Student: The target is a two-component system response regulator from Imperialibacter: MIQETEDQPYLLLADDSEEDADLTARVLRGGKLIEHVVHFYDGAQLLDYVFSSSFRAHPLLLLLDLDMPKTHGLEVLRKMKGDGDKKHIPVVVMSGCSDEGVIKQTYELGVNGFVRKHTQFEKFKEEILHVGEFWLKTNYYPGFWNSRQV

The starting nanobody, numbered sequentially, is: DVQLVESGGGLVQPGGSLRLSCAASGFTSRIVSMGWFRQAPGKEREFIGAINWSTGRTFYAVSEWGRFTISRDNSKNTLYLQMNSLRPEDTAVYYCAAGIYAISNGPEFYAYWGQGTLVTVSS

This is the structural model for those sequences.
Amino acid sequence: MIQETEDQPYLLLADDSEEDADLTARVLRGGKLIEHVVHFYDGAQLLDYVFSSSFRAHPLLLLLDLDMPKTHGLEVLRKMKGDGDKKHIPVVVMSGCSDEGVIKQTYELGVNGFVRKHTQFEKFKEEILHVGEFWLKTNYYPGFWNSRQV
Amino acid sequence: DVQLVESGGGLVQPGGSLRLSCAASGFTSRIVSMGWFRQAPGKEREFIGAINWSTGRTFYAVSEWGRFTISRDNSKNTLYLQMNSLRPEDTAVYYCAAGIYAISNGPEFYAYWGQGTLVTVSS
């Protein structure tokens, strides 16, 4: 049986690269920014979960990798931000691509942030820690407990 | 429904080895991930590692275990945990879990659980 815990903080991670996802999760847990990370290998799996009856409310953040097929990433963003019950979930896009048209589209769809995905480990780690520190420690969001000192 | 049955637990001396098995049955085509957790007396359930069921890629808890290896046999729908160089602090009930949406170190994201198998490491 699954042991349910109210208010257990967690992060949604959508990334088709298992290696990048593992590194992201290790960096965030190693920095003590989040304990539980839920990794989805494509946008369809993520959407299936978020809109299912099994969805555990109030994830702290969705990290969305646009290096998956762009249509899947943009479609995820569109569905999340277009839904009255899900639009409050922060979405930060991570992409190795700096196509200005794509960046503009994500902001038009209401993305909360767009961050460059670095290929160098130390820069990748640094960016993940910056994203994590703001969104997982500093940011306040509706409907969830956090234990940060303010 | 997916049913999970662990086996292979028992009493082992420090420094010994043990291999746990978890046989999956039922609607196993729904399985996206499988993982191992353990719970020592008086402690919270601890993530050991998980495997992407389609690719076989393994993920282990952030602390490097080094002594434990997760593998699978898709033809038998069976997950394995090979444990080497066992220590008394490895004494726990070991649980197999299956997820249908994602892979995670959080136990709340696994839909199906076995009943657990006890491993005791003692001289």

Tutor: All the structures and binding outcomes here are computed predictions, not measurements.

Student: In the first round, how does N52R in CDR2 change affinity for the target?

Tutor: It is predicted to raise it. N52 hydrogen-bonds to target E18 and Y41. Arginine still lies against both, but forms a salt bridge with E18 and a hydrogen bond to target H39. The charge pairing probably outweighs the lost bonds, including binder T55's to E18. N52R enters the working design.

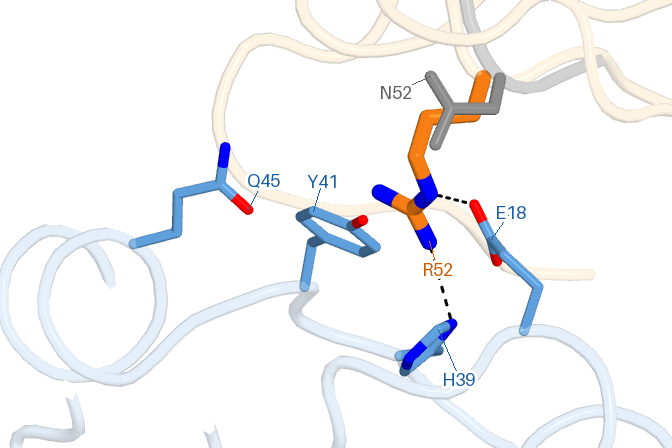
N52R beside target E18, H39 and Y41, with the old side chain gray, the new one orange and target residues blue. In every panel, a dashed line is a polar contact in that particular model; the description keeps to bonds found in a majority of the models.

Student: If R57Y goes into CDR2, is the complex more or less stable?

Tutor: More stable, by prediction. R57 touches only target E18, whereas tyrosine spreads across E18, E19 and D22 and hydrogen-bonds to D22. Binder T55 also regains its bond. A ring seems to cover this helix better, acidic though it is. R57Y is kept.

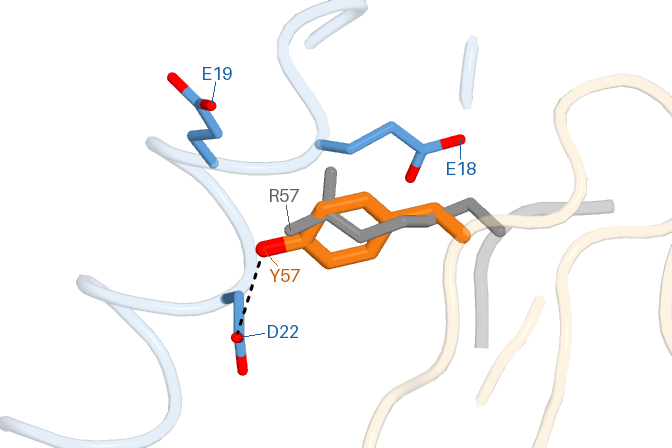
R57Y beside target E18, E19 and D22.

Student: Does S104A in CDR3 improve recognition of the target?

Tutor: No, predicted recognition worsens sharply. Alanine still touches target V38 but lacks the hydroxyl that bonds to the backbone of V37, a likely anchor on this strand. Binder Y57 and E108 lose hydrogen bonds too. Serine stays.

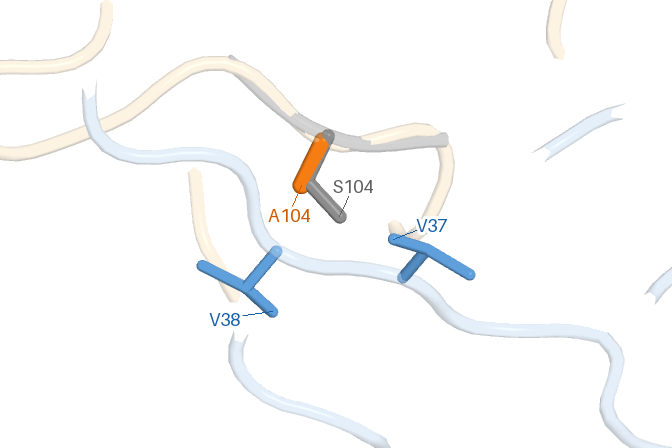
S104A beside target V37 and V38.

Student: What is the expected outcome of I103Q, next door?

Tutor: Probably much diminished binding. The backbone hydrogen bond with target H39 survives, while the packing against it goes. That small change hardly explains the drop; perhaps a flexible, polar side chain supports the loop poorly.

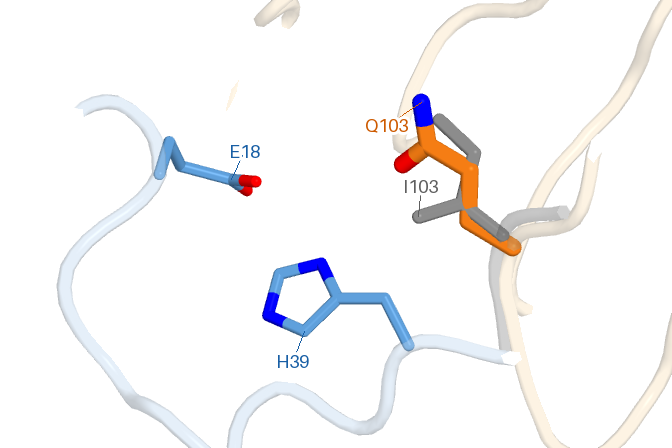
I103Q near target E18 and H39.

Student: Can the CDR3 variant F109A out-bind the working design?

Tutor: No, it is predicted to fall short. Phenylalanine nestles among target Y10, V38, Y49 and R56, while alanine only grazes V38, presumably leaving that largely hydrophobic patch uncovered.

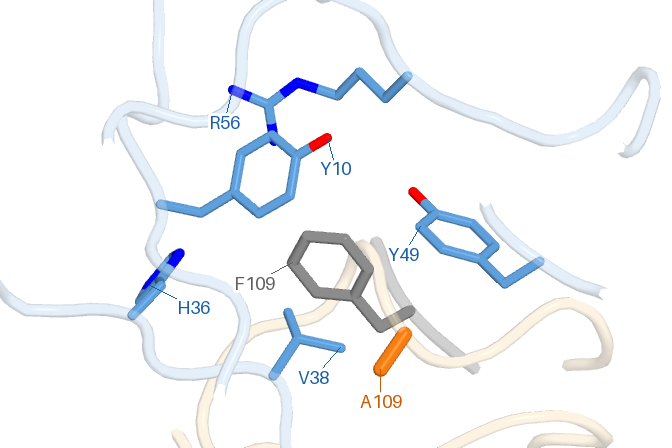
F109A among target Y10, V38, Y49 and R56.

Student: Is binding stronger or weaker with S104I?

Tutor: Far weaker, by prediction. No reliable bound arrangement emerges, so the new contacts are unknown. Isoleucine cannot make serine's hydrogen bond to target V37, and it may also crowd the strand.

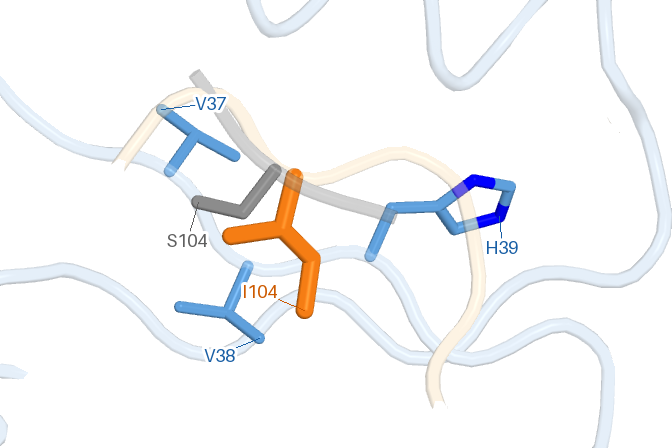
S104I laid onto the earlier design's pose, beside target V37, V38 and H39.

Student: How does N105D in CDR3 change affinity?

Tutor: Predicted affinity falls steeply. Asparagine hydrogen-bonds to the backbone of target E35 and V37. Aspartate trades those bonds for a salt bridge with target R29 and a hydrogen bond to H36. It cannot donate to backbone carbonyls, and the new charge pair apparently does not compensate.

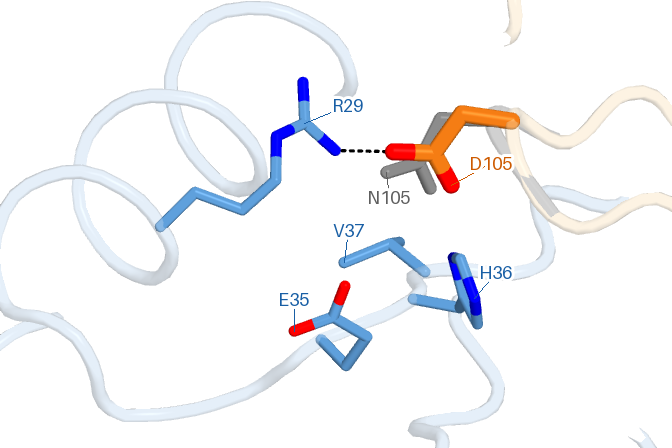
N105D beside target R29, E35, H36 and V37.

Student: Would S104G make the complex more or less stable?

Tutor: Much less stable, as modelled. Glycine only brushes target V37 and V38, losing both the hydrogen bond and the packing. Alanine, isoleucine and glycine differ in size, so their shared lack of a hydroxyl is the likeliest explanation.

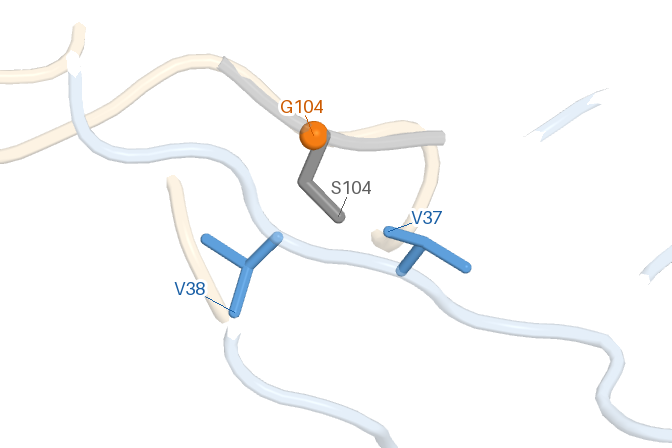
S104G beside target V37 and V38.

Student: Does I103Y improve recognition?

Tutor: No, predicted recognition is far worse. Isoleucine rests against target H39, but the tyrosine variant cannot be placed on the target with confidence. The ring may be too bulky, though there are no contacts to confirm it.

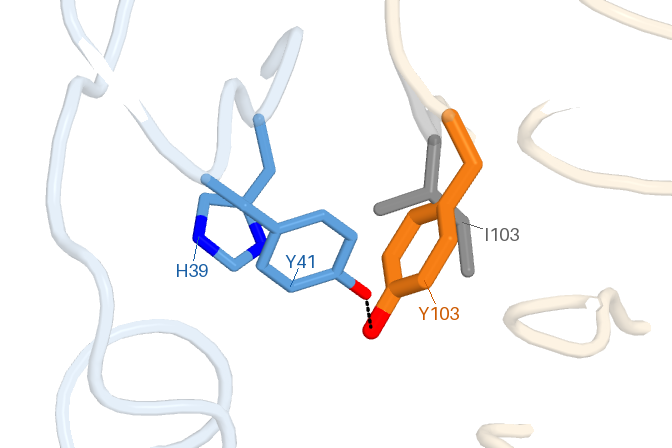
I103Y near target H39 and Y41.

Student: What outcome is expected from F59R in CDR2?

Tutor: Binding is expected to drop greatly. Phenylalanine lies against target E18 and D22. Arginine keeps D22 but leaves E18 and hydrogen-bonds to target H39. As at binder position 57, an aromatic face seems to suit this helix better than another positive charge.

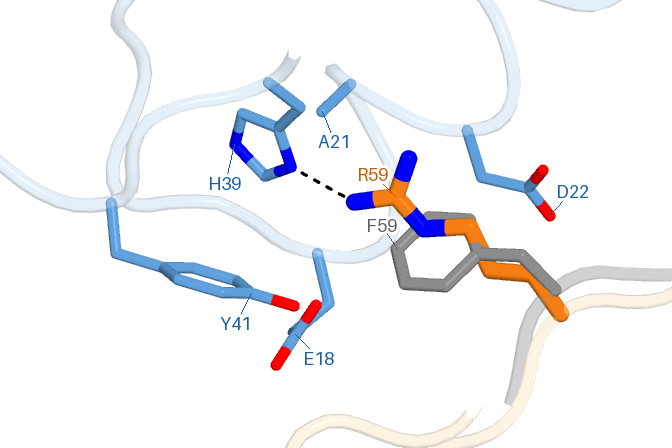
F59R beside target E18, D22 and H39.

Student: Can the CDR3 variant E108L out-bind the working design, which still carries just N52R and R57Y?

Tutor: Yes, it is predicted to. Leucine gives up glutamate's hydrogen bond to target H36 and stays against R56. Elsewhere, binder R52 gains packing with target H39, and binder T55 with target E18. The local contacts do not explain the gain; perhaps glutamate is costly to withdraw from water here. E108L is carried forward.

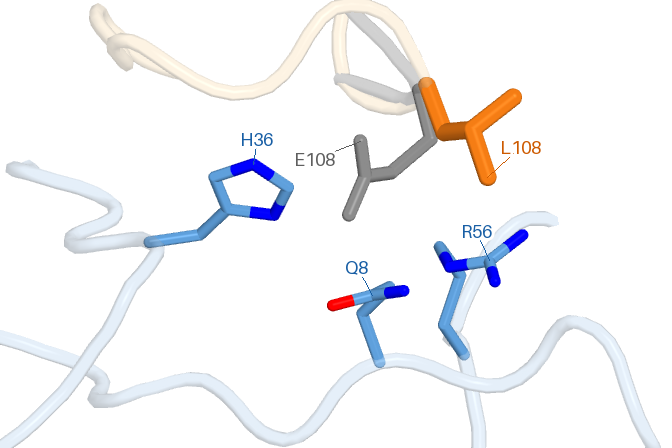
E108L near target Q8, H36 and R56.

Student: Which word fits binding with I103V, stronger or weaker?

Tutor: Neither; it is predicted to be about equal. Valine keeps the backbone bond with target H39 and loses the packing, just as glutamine does. What matters may therefore be a compact, beta-branched hydrophobic side chain that holds the backbone extended. The working design retains isoleucine.

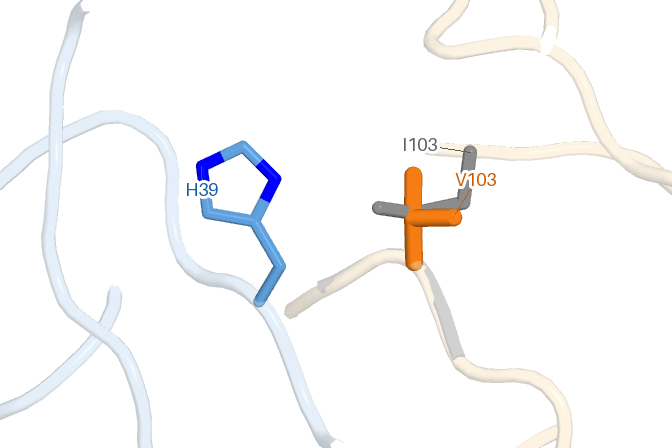
I103V beside target H39.

Student: How does Y57F change affinity?

Tutor: Predicted affinity is about unchanged. Phenylalanine still covers target E18, E19 and D22 without the hydrogen bond to D22, suggesting that the ring does most of the work. Tyrosine stays.

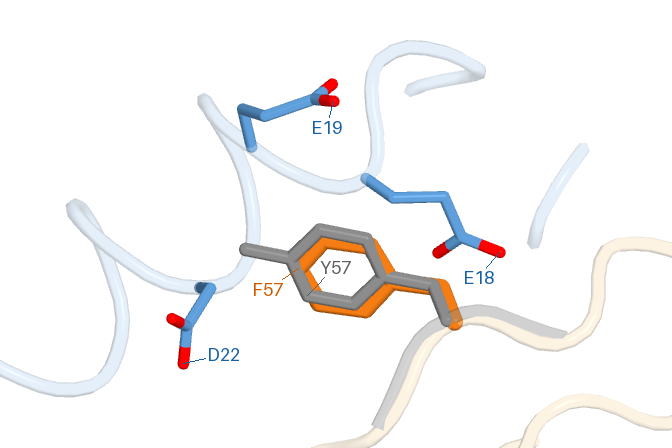
Y57F beside target E18, E19 and D22.

Student: With Y101T in CDR3, is the complex more or less stable?

Tutor: Far less stable, the prediction says. Tyrosine leans on target D48 and Y49, whereas threonine merely skims F40 and Q45. It seems too short to reach the same stretch of helix. Binder V32 also loses contact with target Q45.

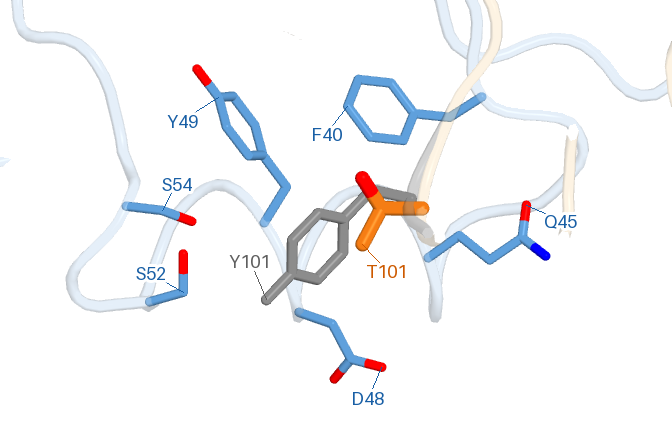
Y101T near target F40, Q45, D48 and Y49.

Student: Does R52E confer improved recognition?

Tutor: No, modelled recognition worsens greatly, and no dependable complex emerges. Glutamate cannot replace arginine's salt bridge to target E18 and would probably repel that residue. This fits the order at this position: positive first, then neutral, then negative.

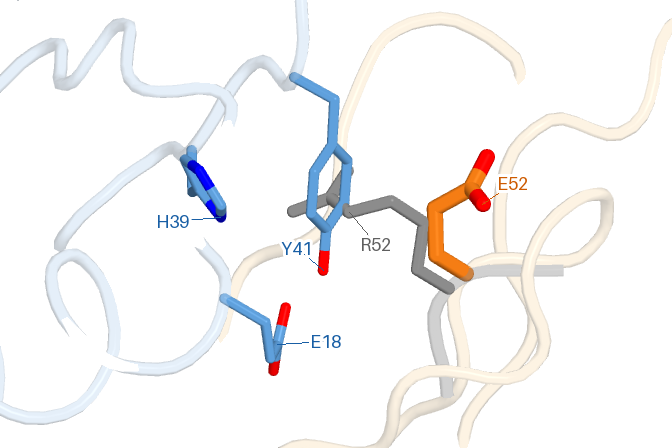
R52E near target E18, H39 and Y41.

Student: What is the expected outcome of G106Q in CDR3?

Tutor: Much diminished binding is expected. Glycine scarcely meets target H36; glutamine presses against it and hydrogen-bonds to target R56. However, binder S104 and N105 both lose their bonds to the backbone of target V37. The added side chain probably shifts the loop, costing more than its own contacts return.

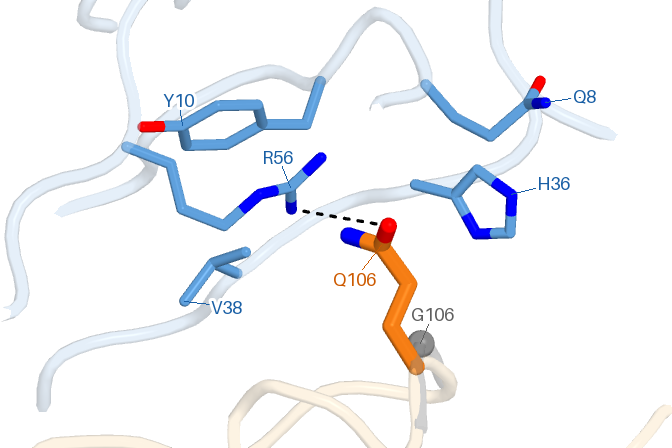
G106Q near target H36, V38 and R56.

Student: Can the L108G variant out-bind the working design?

Tutor: No, the prediction is roughly a tie. Glycine gives up nearly all of leucine's contact with target R56 at little cost. The benefit of E108L thus seems to come from removing glutamate more than from adding leucine. Leucine is retained.

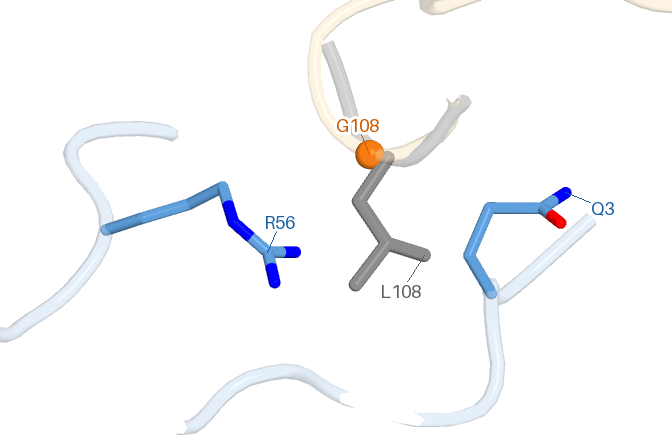
L108G near target Q3 and R56.

Student: Which variant ranks highest overall?

Tutor: The one with the substitutions N52R, R57Y and E108L. It is predicted to bind far better than the start, with a confidently modelled interface. Its sequence is: DVQLVESGGGLVQPGGSLRLSCAASGFTSRIVSMGWFRQAPGKEREFIGAIRWSTGYTFYAVSEWGRFTISRDNSKNTLYLQMNSLRPEDTAVYYCAAGIYAISNGPLFYAYWGQGTLVTVSS

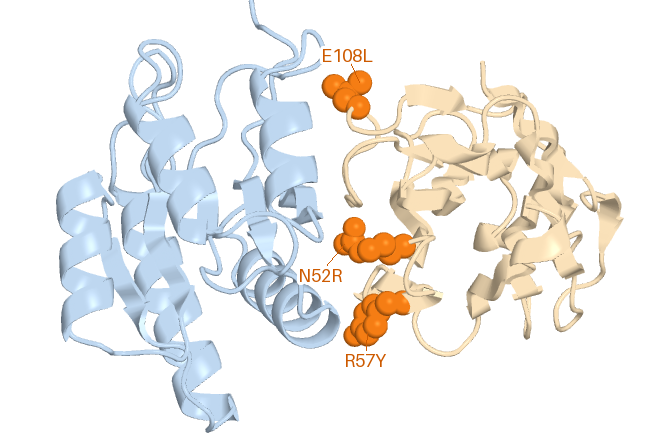
The whole final complex, with the target pale blue, the binder pale orange and the side chains that differ from the start as orange spheres.

Student: What does this target want from a binder?

Tutor: The predictions favor a CDR3 hydrogen-bonded to the target's backbone from E35 to H39, with isoleucine or valine at binder position 103, serine at 104, asparagine at 105 and glycine at 106. Aromatic residues flank that stretch: Y101 against target D48 and Y49, and F109 among target Y10, V38 and Y49. In CDR2, they favor arginine at 52 to pair with target E18, and rings at 57 and 59 over the acidic helix.

They disfavor glutamate at binder positions 52 and 108, aspartate at 105, arginine at 57 or 59, glutamine or tyrosine at 103, and small side chains at 101 or 109. They also weigh against any substitution that gains a side-chain contact by giving up the hydrogen bonds to the target's V37 backbone.